# Antibody mutations at the interface with intracellular protease 1

The target is intracellular protease 1 (intracellular protease I).

Target sequence: MKKVMILIENLFDEQELIYPYHRLREDFEVVLVGSKKDEAYKSKAGFSLKSDLASEEINPEEYEALFIPGGFSPDYMRRTEATVNLVKMFIKTGKPVAAICHGPWMLASADAIKDKEVTSFFSIKNDMIHAGGIWIDKEVVVSDNILTSRNPGDLPALMKKIVEMI

Starting Fv, with heavy (HC) and light (LC) chains each numbered sequentially: VH: QVQLQQPGAELVQPGTSVRLSCKASGYTFTEYFMHWVKQRPGQGLEWIGEIYPKLGKANYNEKFKTKATLTVDKSSSTAYMQLSSLTSEDSAVYYCTRERSVTNYFAYWGQGTLVTVSA VL: DIQMTQSPASLSASVGETVTITCRASGNIYKSLAWYQQKQGKSPQLLVYNAKRLMDGVPSRFSGSESGTQYSLKINSLQPEDFGSYYCQHYRQLPLTFGSGTKLELK

Predicted complex (target, then binder):
């Protein structure tokens, strides 16, 4: 069975992690990847999930896709150099990478935005533009192997598209 | 200004090895993958592989996995490719090239090193 | 692996003509396609990325398009500096592969 990754950190959006988690489990083995192995992380509403592995342990060749949920969690993710390096290395494989809401902050930290069409939560539009991106107001924006979406309302379209590309 | 400097030519004998260099300047060497591309005379371009200088990790085209070895020297901002067990099939121009950002298309190219394998 | 089938292998044209070069991917590459120009004795130069996006400084007479798995580079009103070889390259996944090239020659 193909394996896929979802990044996890404190203050994740419940909808943007939990729905993709279970949607992807319909077809794939899903691995939750945090800054630490077996660490409990809390969502914005206090829901708790444990990571399976730490970013530093990941061999990108073993995985078929990467999903980056939003909330405030991307701000914590980008503080961990191993997580930023993982995102950068995984983008380089050409396999699908999806980021929703504030998740595109991780793409900016990985220097993956320049001259790409992207979207995001509206409040970080200027961050994407200043990182060199072309911000598009659409529910799913695909550029190279990178998929971006704006908010939880976009999740059905985003998940349909990433599953198609795996 | 991003610059990738390569020696112009290498004349080598069959059965030997050669190490090609690519000296980088004008950017933070460790933050961008370096790629290597082969071009035989009158033929197209072939991707050999890539290396991430920060971690020293390389990915190879399976076709070149036993032919090429990619390394870096972070202190001198230099990427290297060693070609082993040289044959006439290895006679080509070899480019180092850098991605534009974290992508797999190439905005910056060295001038290429012409490797000639002759008895 | 994804293969790129490029055509034509060579093309003769006059200054002022419009030409089209095509590449077909053996699988879906989702616009992960670049075009390069290589002049005799020089390194390749990136012209187009993401199938349609021109690099800064590339004249607007160049344009990229796609239909399914087929990608095209069109050059309107050829100029003397446009003659040389052209290559497509996908970057959907590793390994990266190039088309076999199109040599564009002055008629």
């Amino acid at each position: 069975m193909k394996k896929v990754m979802i990044l996890i950190e404190n203050l994740f959006d419940e909808q943007e992690l939990i729905y993709p988690y279970h949607r992807l489990r319909e077809d794939f083995e899903v691995v939750l990847v945090g800054s630490k192995k077996d660490e409990a992380y809390k969502s914005k509403a206090g829901f708790s999930l444990k990571s399976d592995l730490a970013s530093e342990e990941i061999n990108p060749e073993e995985y078929e896709a990467l999903f980056i949920p939003g909330g405030f969690s991307p701000d914590y993710m980008r503080r961990t150099e191993a997580t930023v390096n993982l995102v950068k290395m995984f983008i380089k494989t050409g396999k699908p990478v999806a980021a929703i809401c504030h998740g595109p902050w991780m793409l900016a930290s990985a220097d993956a935005i320049k001259d790409k069409e992207v979207t995001s939560f509206f409040s970080i539009k200027n961050d994407m533009i200043h990182a060199g991106g072309i911000w598009i107001d659409k529910e799913v924006v695909v550029s190279d192997n990178i998929l971006t979406s704006r908010n939880p309302g976009d999740l059905p379209a985003l998940m349909k598209k990433i599953v198609e590309m795996i | 200004q991003v610059q990738l400097q390569q020696p112009g030519a290498e004349l080598v004998q069959p059965g030997t090895s050669v190490r090609l260099s690519c000296k980088a300047s004008g950017y933070t060497f460790t933050e961008y993958f370096m790629h290597w591309v082969k071009q035989r005379p009158g033929q197209g371009l072939e991707w050999i592989g890539e290396i991430y200088p920060k971690l020293g990790k390389a990915n190879y085209n399976e076709k070149f996995k036993t032919k090429a070895t990619l390394t870096v020297d972070k202190s001198s901002s230099t990427a290297y490719m060693q070609l082993s067990s040289l044959t006439s099939e290895d006679s080509a121009v070899y480019y180092c090239t850098r991605e534009r950002s974290v992508t797999n298309y190439f905005a910056y190219w060295g001038q290429g090193t012409l490797v000639t394998v002759s008895a | 692996d994804i293969q790129m089938t490029q055509s034509p292998a060579s093309l003769s044209a006059s200054v002022g003509e419009t030409v089209t070069i095509t590449c077909r991917a053996s699988g879906n590459i989702y616009k992960s396609l670049a075009w390069y120009q290589q002049k005799q004795g020089k390194s390749p130069q990136l012209l187009v990325y993401n199938a349609k996006r021109l690099m800064d400084g590339v004249p607007s007479r160049f344009s990229g398009s796609e239909s399914g798995t087929q990608y095209s580079l069109k050059i309107n009103s050829l100029q003397p500096e446009d003659f040389g070889s052209y290559y497509c390259q996908h970057y959907r996944q590793l390994p990266l592969t190039f088309g076999s090239g199109t040599k564009l020659e002055l008629k």

All structures and changes in binding described here were predicted by computation, and none was confirmed by measurement.

## 1. HC K57Y

HC K57Y, in CDR-H2, left predicted binding essentially unchanged. The lysine had only grazed target M89, whereas the tyrosine lay against both M89 and P60. An aromatic ring suits such nonpolar neighbors, but HC N104 also stopped packing against target K92, which may have offset any gain. The starting design remained the reference.

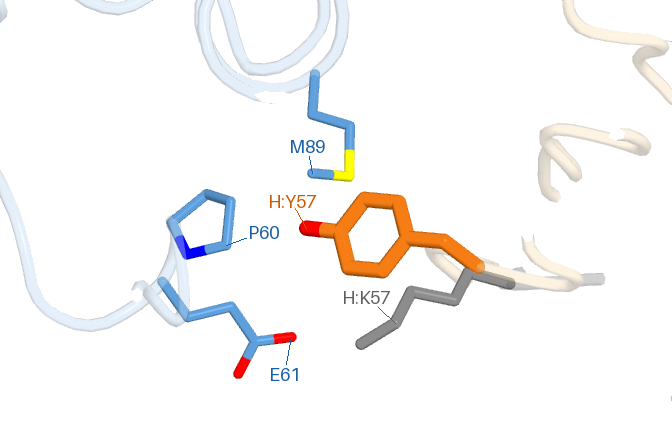
HC K57Y beside target P60, E61 and M89, with the old side chain in gray, the new one in orange and target residues in blue. Only one of the repeated predictions is pictured each time, with dashes for its possible hydrogen bonds; the text counts only contacts that most of the models share.

## 2. HC L55M

With HC L55M, also in CDR-H2, the modelled interface neither improved nor deteriorated appreciably. Leucine had rested on target M89, and the longer, more flexible methionine reached N85 as well. Elsewhere, the backbone hydrogen bond between LC L94 and target T93 disappeared. Either hydrophobic side chain seemed adequate to cover M89, and the mutation was not kept.

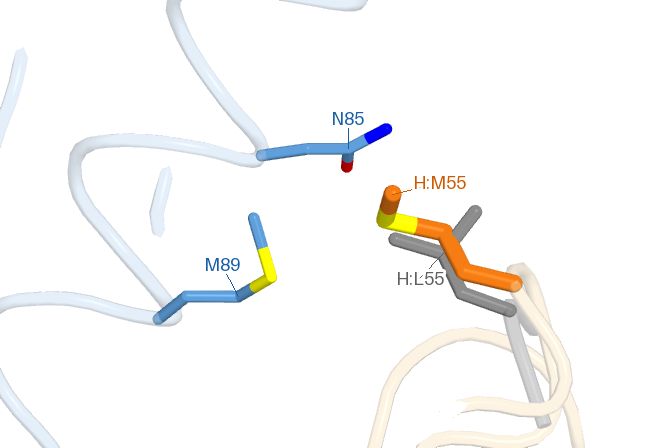
HC L55M with target N85 and M89.

## 3. HC K54T and LC K31Y

Combining HC K54T in CDR-H2 with LC K31Y in CDR-L1 was predicted to weaken binding greatly. HC K54 had formed a salt bridge with target E81, although it also sat near the positive charge of target K88. LC K31 had made only glancing contact with target D144.

The mutant could not be placed reliably on the target. Threonine cannot replace the salt bridge, which offered a plausible explanation, but the tyrosine may also have contributed. Both mutations were discarded.

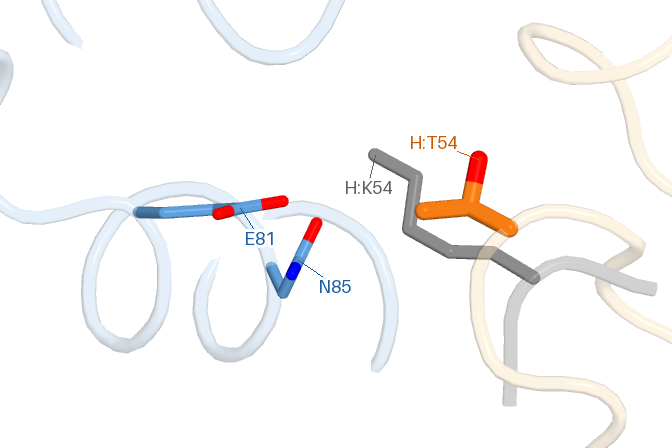
HC K54T with target E81 and N85.

## 4. LC Y30V

The CDR-L1 mutation LC Y30V was predicted to strengthen binding. Tyrosine had leaned on target M165, while the smaller valine made no persistent contact with the target. The backbone hydrogen bond from LC L94 to target T93 was lost too. These losses did not explain the improvement, though they suggested that the ring's contact with M165 was dispensable. This mutant became the reference.

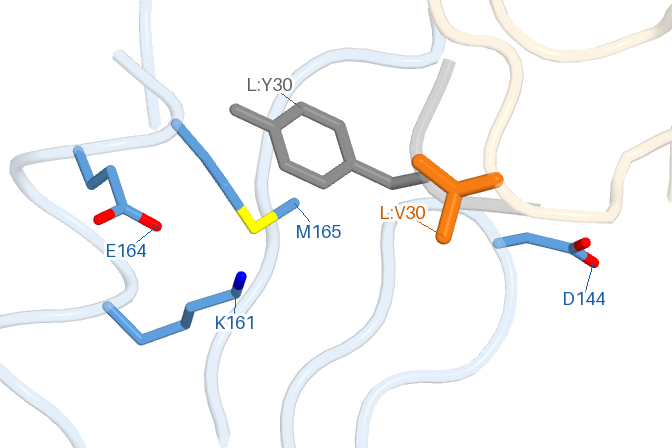
LC Y30V with target D144, K161, E164 and M165.

## 5. HC K57Y and LC L94F

When HC K57Y was paired with LC L94F in CDR-L3, the modelled interface improved. HC Y57 again covered target M89, which the lysine had scarcely reached. LC L94 had only brushed target K92 and T93 in the reference, and phenylalanine now packed against both.

A broad ring can cover the aliphatic stem of a lysine and the methyl group of a threonine. Because HC K57Y alone had been neutral, LC F94 was the likelier contributor, but it was not tested alone and the two may have cooperated. Both were carried into the new reference.

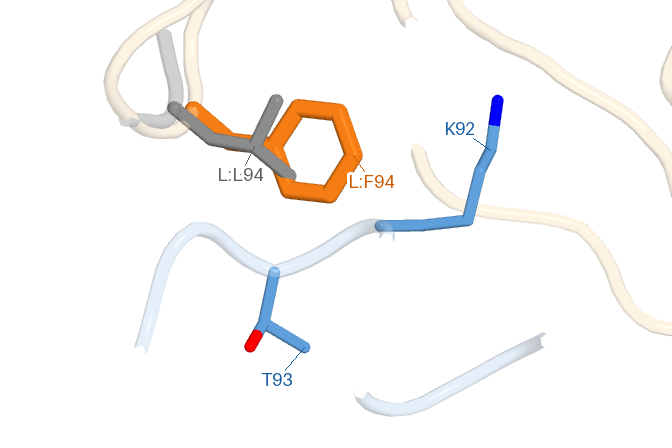
LC L94F with target K92 and T93.

## 6. HC V102A and LC F94L

The modelled interface deteriorated sharply with HC V102A in CDR-H3 and the reversion LC F94L. HC V102 had nestled among target K88, I91, K92 and D111, with a backbone hydrogen bond to D111, while LC F94 had covered target K92 and T93.

No dependable binding mode emerged. Both mutations removed nonpolar surface around K92. Earlier designs had tolerated leucine at LC 94, so suspicion fell mainly on the alanine, though its effect was not isolated. The reference was retained.

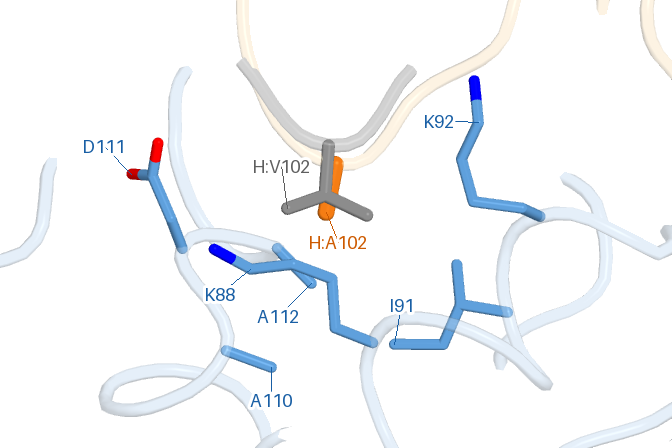
HC V102A with target K88, I91, K92, A110, D111 and A112.

## 7. HC K54E

Reversing a CDR-H2 charge with HC K54E was predicted to weaken binding. The salt bridge to target E81 gave way to two carboxylates close together, an arrangement expected to be repulsive. HC E31 also lost its salt bridge to target K88, and added packing of HC F33 on target M89 evidently did not compensate. Lysine stayed in the reference.

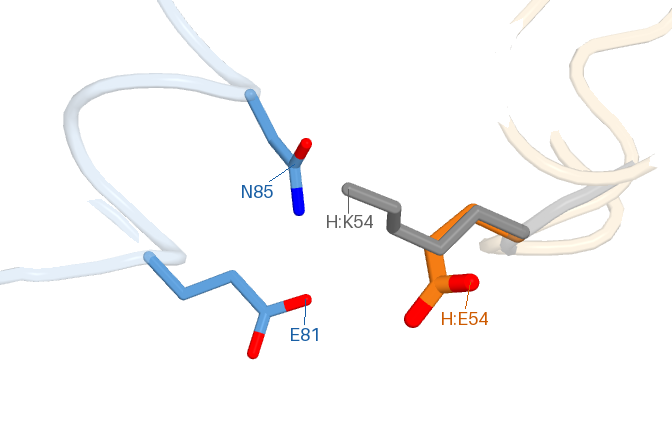
HC K54E with target E81 and N85.

## 8. HC Y52R and LC S32H

HC Y52R in CDR-H2, together with LC S32H in CDR-L1, greatly weakened predicted binding. HC Y52 had both packed against and hydrogen-bonded to target N85 and K88, and LC S32 had hydrogen-bonded to target D144.

The mutant's position on the target was uncertain, so its contacts could not be read. Arginine would bring a positive charge next to K88, and histidine might be too bulky for the serine's place. Either could have been responsible, and neither was kept.

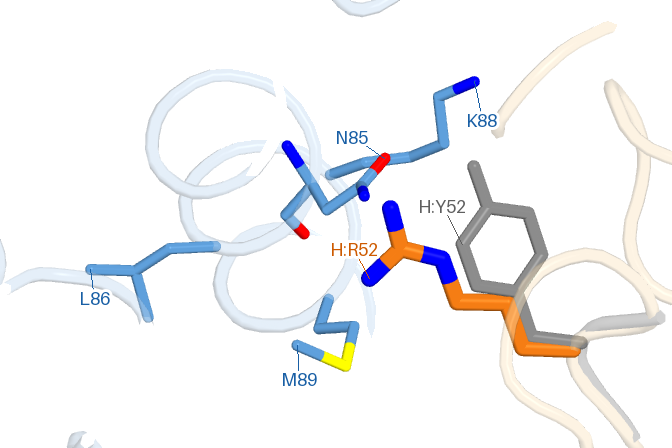
HC Y52R, laid onto the earlier design's pose, with target N85, L86, K88 and M89.

## 9. LC Y91H

The modelled interface improved with LC Y91H in CDR-L3. The tyrosine had hydrogen-bonded to target D144 in the starting design, but in the current reference it hardly reached that residue. Histidine made no lasting target contact, so direct interactions did not account for the gain. The smaller ring may have fitted better among the antibody's own loops. This mutant became the reference.

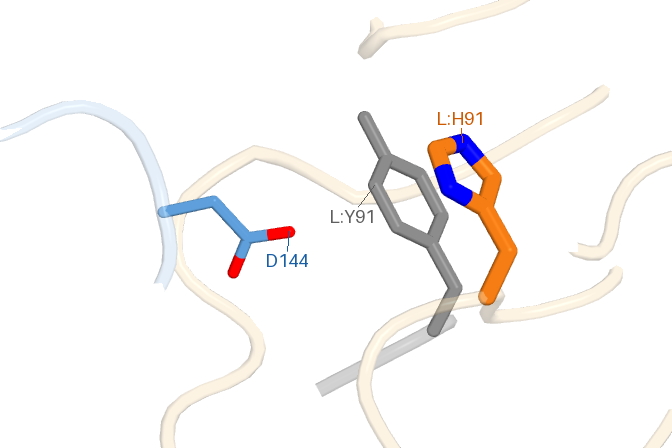
LC Y91H with target D144.

## 10. HC F33Y and LC S32F

A large loss of binding was predicted for HC F33Y in CDR-H1 combined with LC S32F. HC Y33 packed on target K92 as phenylalanine had. LC F32 lay against target D144 and N145, but gave up the serine's hydrogen bond to D144.

The CDR-H2 contacts shifted as well: HC Y52 lost its hydrogen bond to target K88, HC L55 its packing on N85, and HC Y57 its packing on M89. New hydrogen bonds from HC Y32 to target D111 and HC K54 to target N85 did not make up the difference. Covering a carboxylate with a nonpolar ring was probably costly, although the added hydroxyl at HC 33 could not be excluded. The pair was dropped.

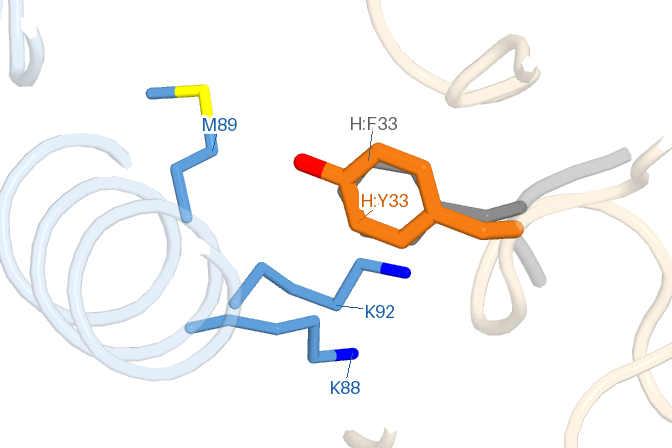
HC F33Y with target K88, M89 and K92.

## 11. HC S101T and HC N104S

The CDR-H3 pair HC S101T and HC N104S was predicted to weaken binding severely. S101 had been only marginally in contact with target D111, but N104 had hydrogen-bonded to target K92, including its backbone.

Modelling produced no convincing complex. Serine may have been too short to reproduce the asparagine's bonds, while the branched threonine could have altered the loop's shape. The reference stood.

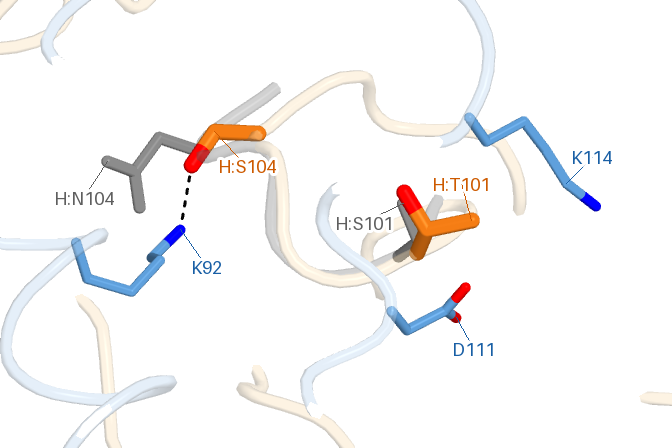
HC N104S and HC S101T with target K92, D111 and K114.

## 12. HC S101H and HC V102R

With HC S101H and HC V102R, the modelled interface again deteriorated greatly. S101 had sat at the fringe of target D111, and V102 had packed among target K88, K92 and D111.

No reliable orientation was found for this mutant. Arginine might in principle pair with D111, but here it would have to fit a long, positive side chain between lysines. That seemed the likelier difficulty, although the histidine added bulk of its own. Neither mutation was carried forward.

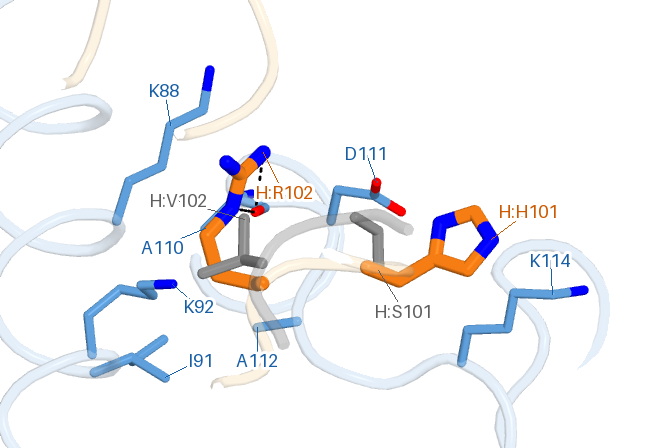
HC V102R and HC S101H with target K88, I91, K92, A110, D111, A112 and K114.

## 13. HC Y52W

HC Y52W made little difference to predicted binding. Tryptophan preserved the packing on target N85 and K88 and extended it to M89, but lacked the tyrosine's hydrogen bonds. HC S101 gained a hydrogen bond to the backbone of target D111, while HC E31 lost its salt bridge to target K88. The broader aromatic surface apparently balanced the lost polar contacts, and the reference kept its tyrosine.

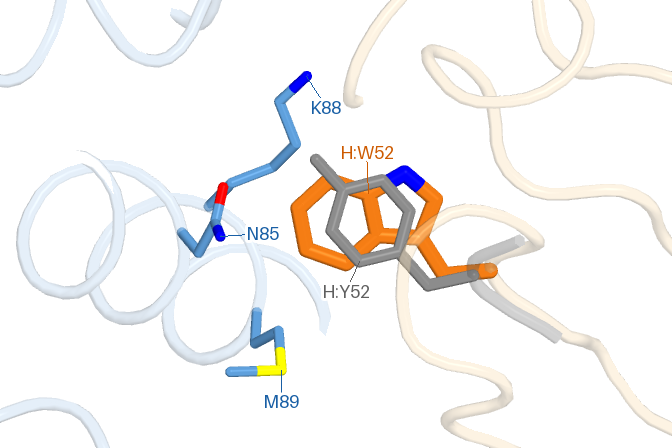
HC Y52W with target N85, K88 and M89.

## 14. HC K54L

Binding was predicted to weaken with HC K54L. Lysine had packed against target E81 and paired with its charge, whereas leucine only skimmed E81 and N85. The salt bridge between HC E31 and target K88 was again lost. Since a neutral side chain fared poorly, as the acidic one had, the positive charge itself appeared useful. The mutation was set aside.

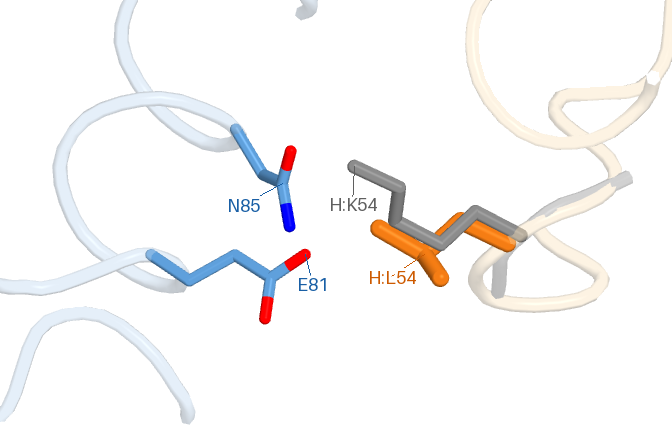
HC K54L with target E81 and N85.

## 15. HC F33L and LC F94S

Introducing HC F33L and LC F94S caused a steep fall in predicted binding. Both phenylalanines had packed against target K92, with LC F94 also covering T93. The mutant had no trustworthy placement on the target. Removing both rings probably left the lysine's stem poorly enclosed, but their separate contributions could not be resolved. The reference was unchanged.

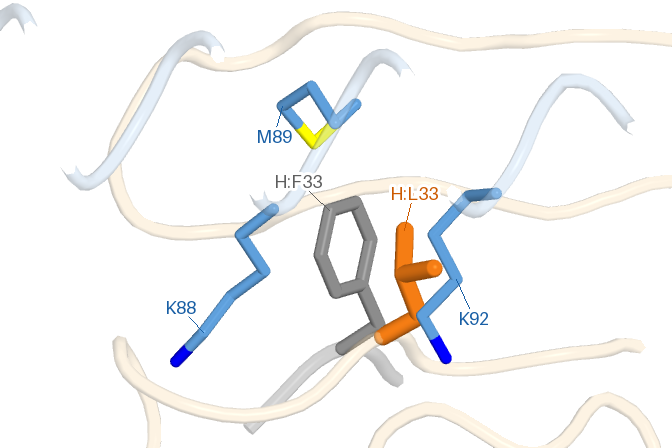
HC F33L with target K88, M89 and K92.

## 16. HC F33W and HC L55Q

HC F33W with HC L55Q made the modelled interface deteriorate markedly. Tryptophan reached target M89 in addition to K92, while glutamine kept the leucine's contact with M89 but not with N85.

Several hydrogen bonds disappeared: HC Y52 to target K88, HC N104 to the target K92 backbone, and LC R92 to the target G94 backbone. LC R92 bonded to the backbone of target D144 instead. The larger ring may have displaced its neighbors, or the polar glutamine may have suited M89 poorly. Neither was retained.

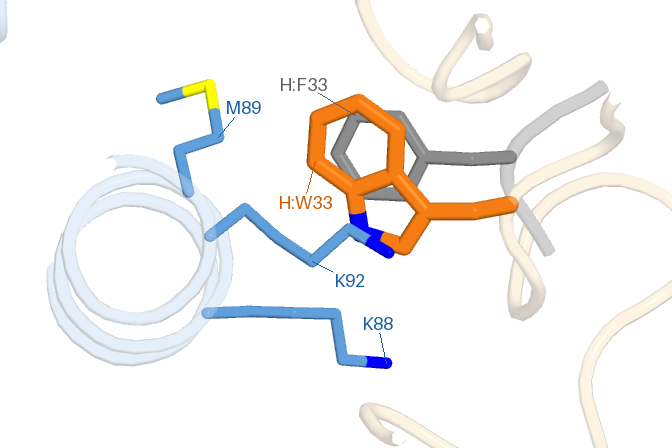
HC F33W with target K88, M89 and K92.

## The resulting design and what the target favors

The best design was mutant 9, carrying HC K57Y and LC Y30V, Y91H and L94F. It was predicted to bind far more strongly than the starting antibody, with a confidently modelled interface.

Final sequence: VH: QVQLQQPGAELVQPGTSVRLSCKASGYTFTEYFMHWVKQRPGQGLEWIGEIYPKLGYANYNEKFKTKATLTVDKSSSTAYMQLSSLTSEDSAVYYCTRERSVTNYFAYWGQGTLVTVSA VL: DIQMTQSPASLSASVGETVTITCRASGNIVKSLAWYQQKQGKSPQLLVYNAKRLMDGVPSRFSGSESGTQYSLKINSLQPEDFGSYYCQHHRQFPLTFGSGTKLELK

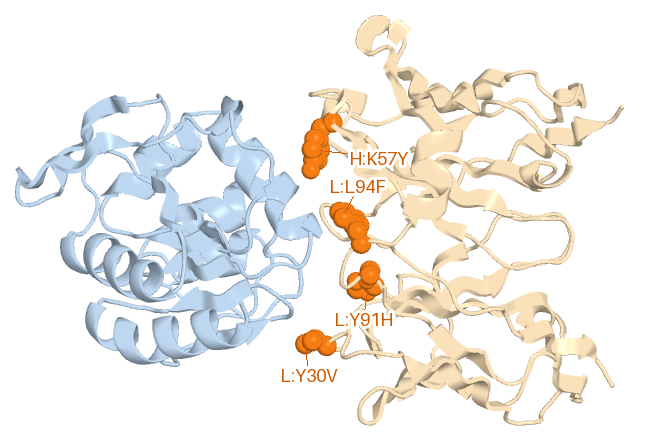
The whole final complex, with the target in pale blue, the antibody in pale orange and side chains that differ from the start as orange spheres.

The predictions favored a binder built around target K92, with HC E50 and E99 pairing with its charge, HC N104 supplying hydrogen bonds, and HC F33, HC V102 and LC F94 packing around it. Along the same helical face, they favored an aromatic residue at HC 52 over N85 and K88, a hydrophobic one at HC 55 over M89, and lysine at HC 54 opposite E81. HC Y57 covered target P60 and M89, though it gave no gain alone.

Other polar contacts completed the modelled interface: HC E31 with target K88, HC R100 and LC Y49 and R53 with target D115, and LC S32 and R92 with target D144. At LC 30 and 91, smaller residues were preferred to tyrosine despite making no steady target contact.

The clearest change to avoid was an acidic or nonpolar replacement for HC K54. The predictions also argued against resizing HC F33 or V102, shortening HC N104, putting arginine at HC 52 or adding bulk at LC 32, although these warnings rested on double mutants.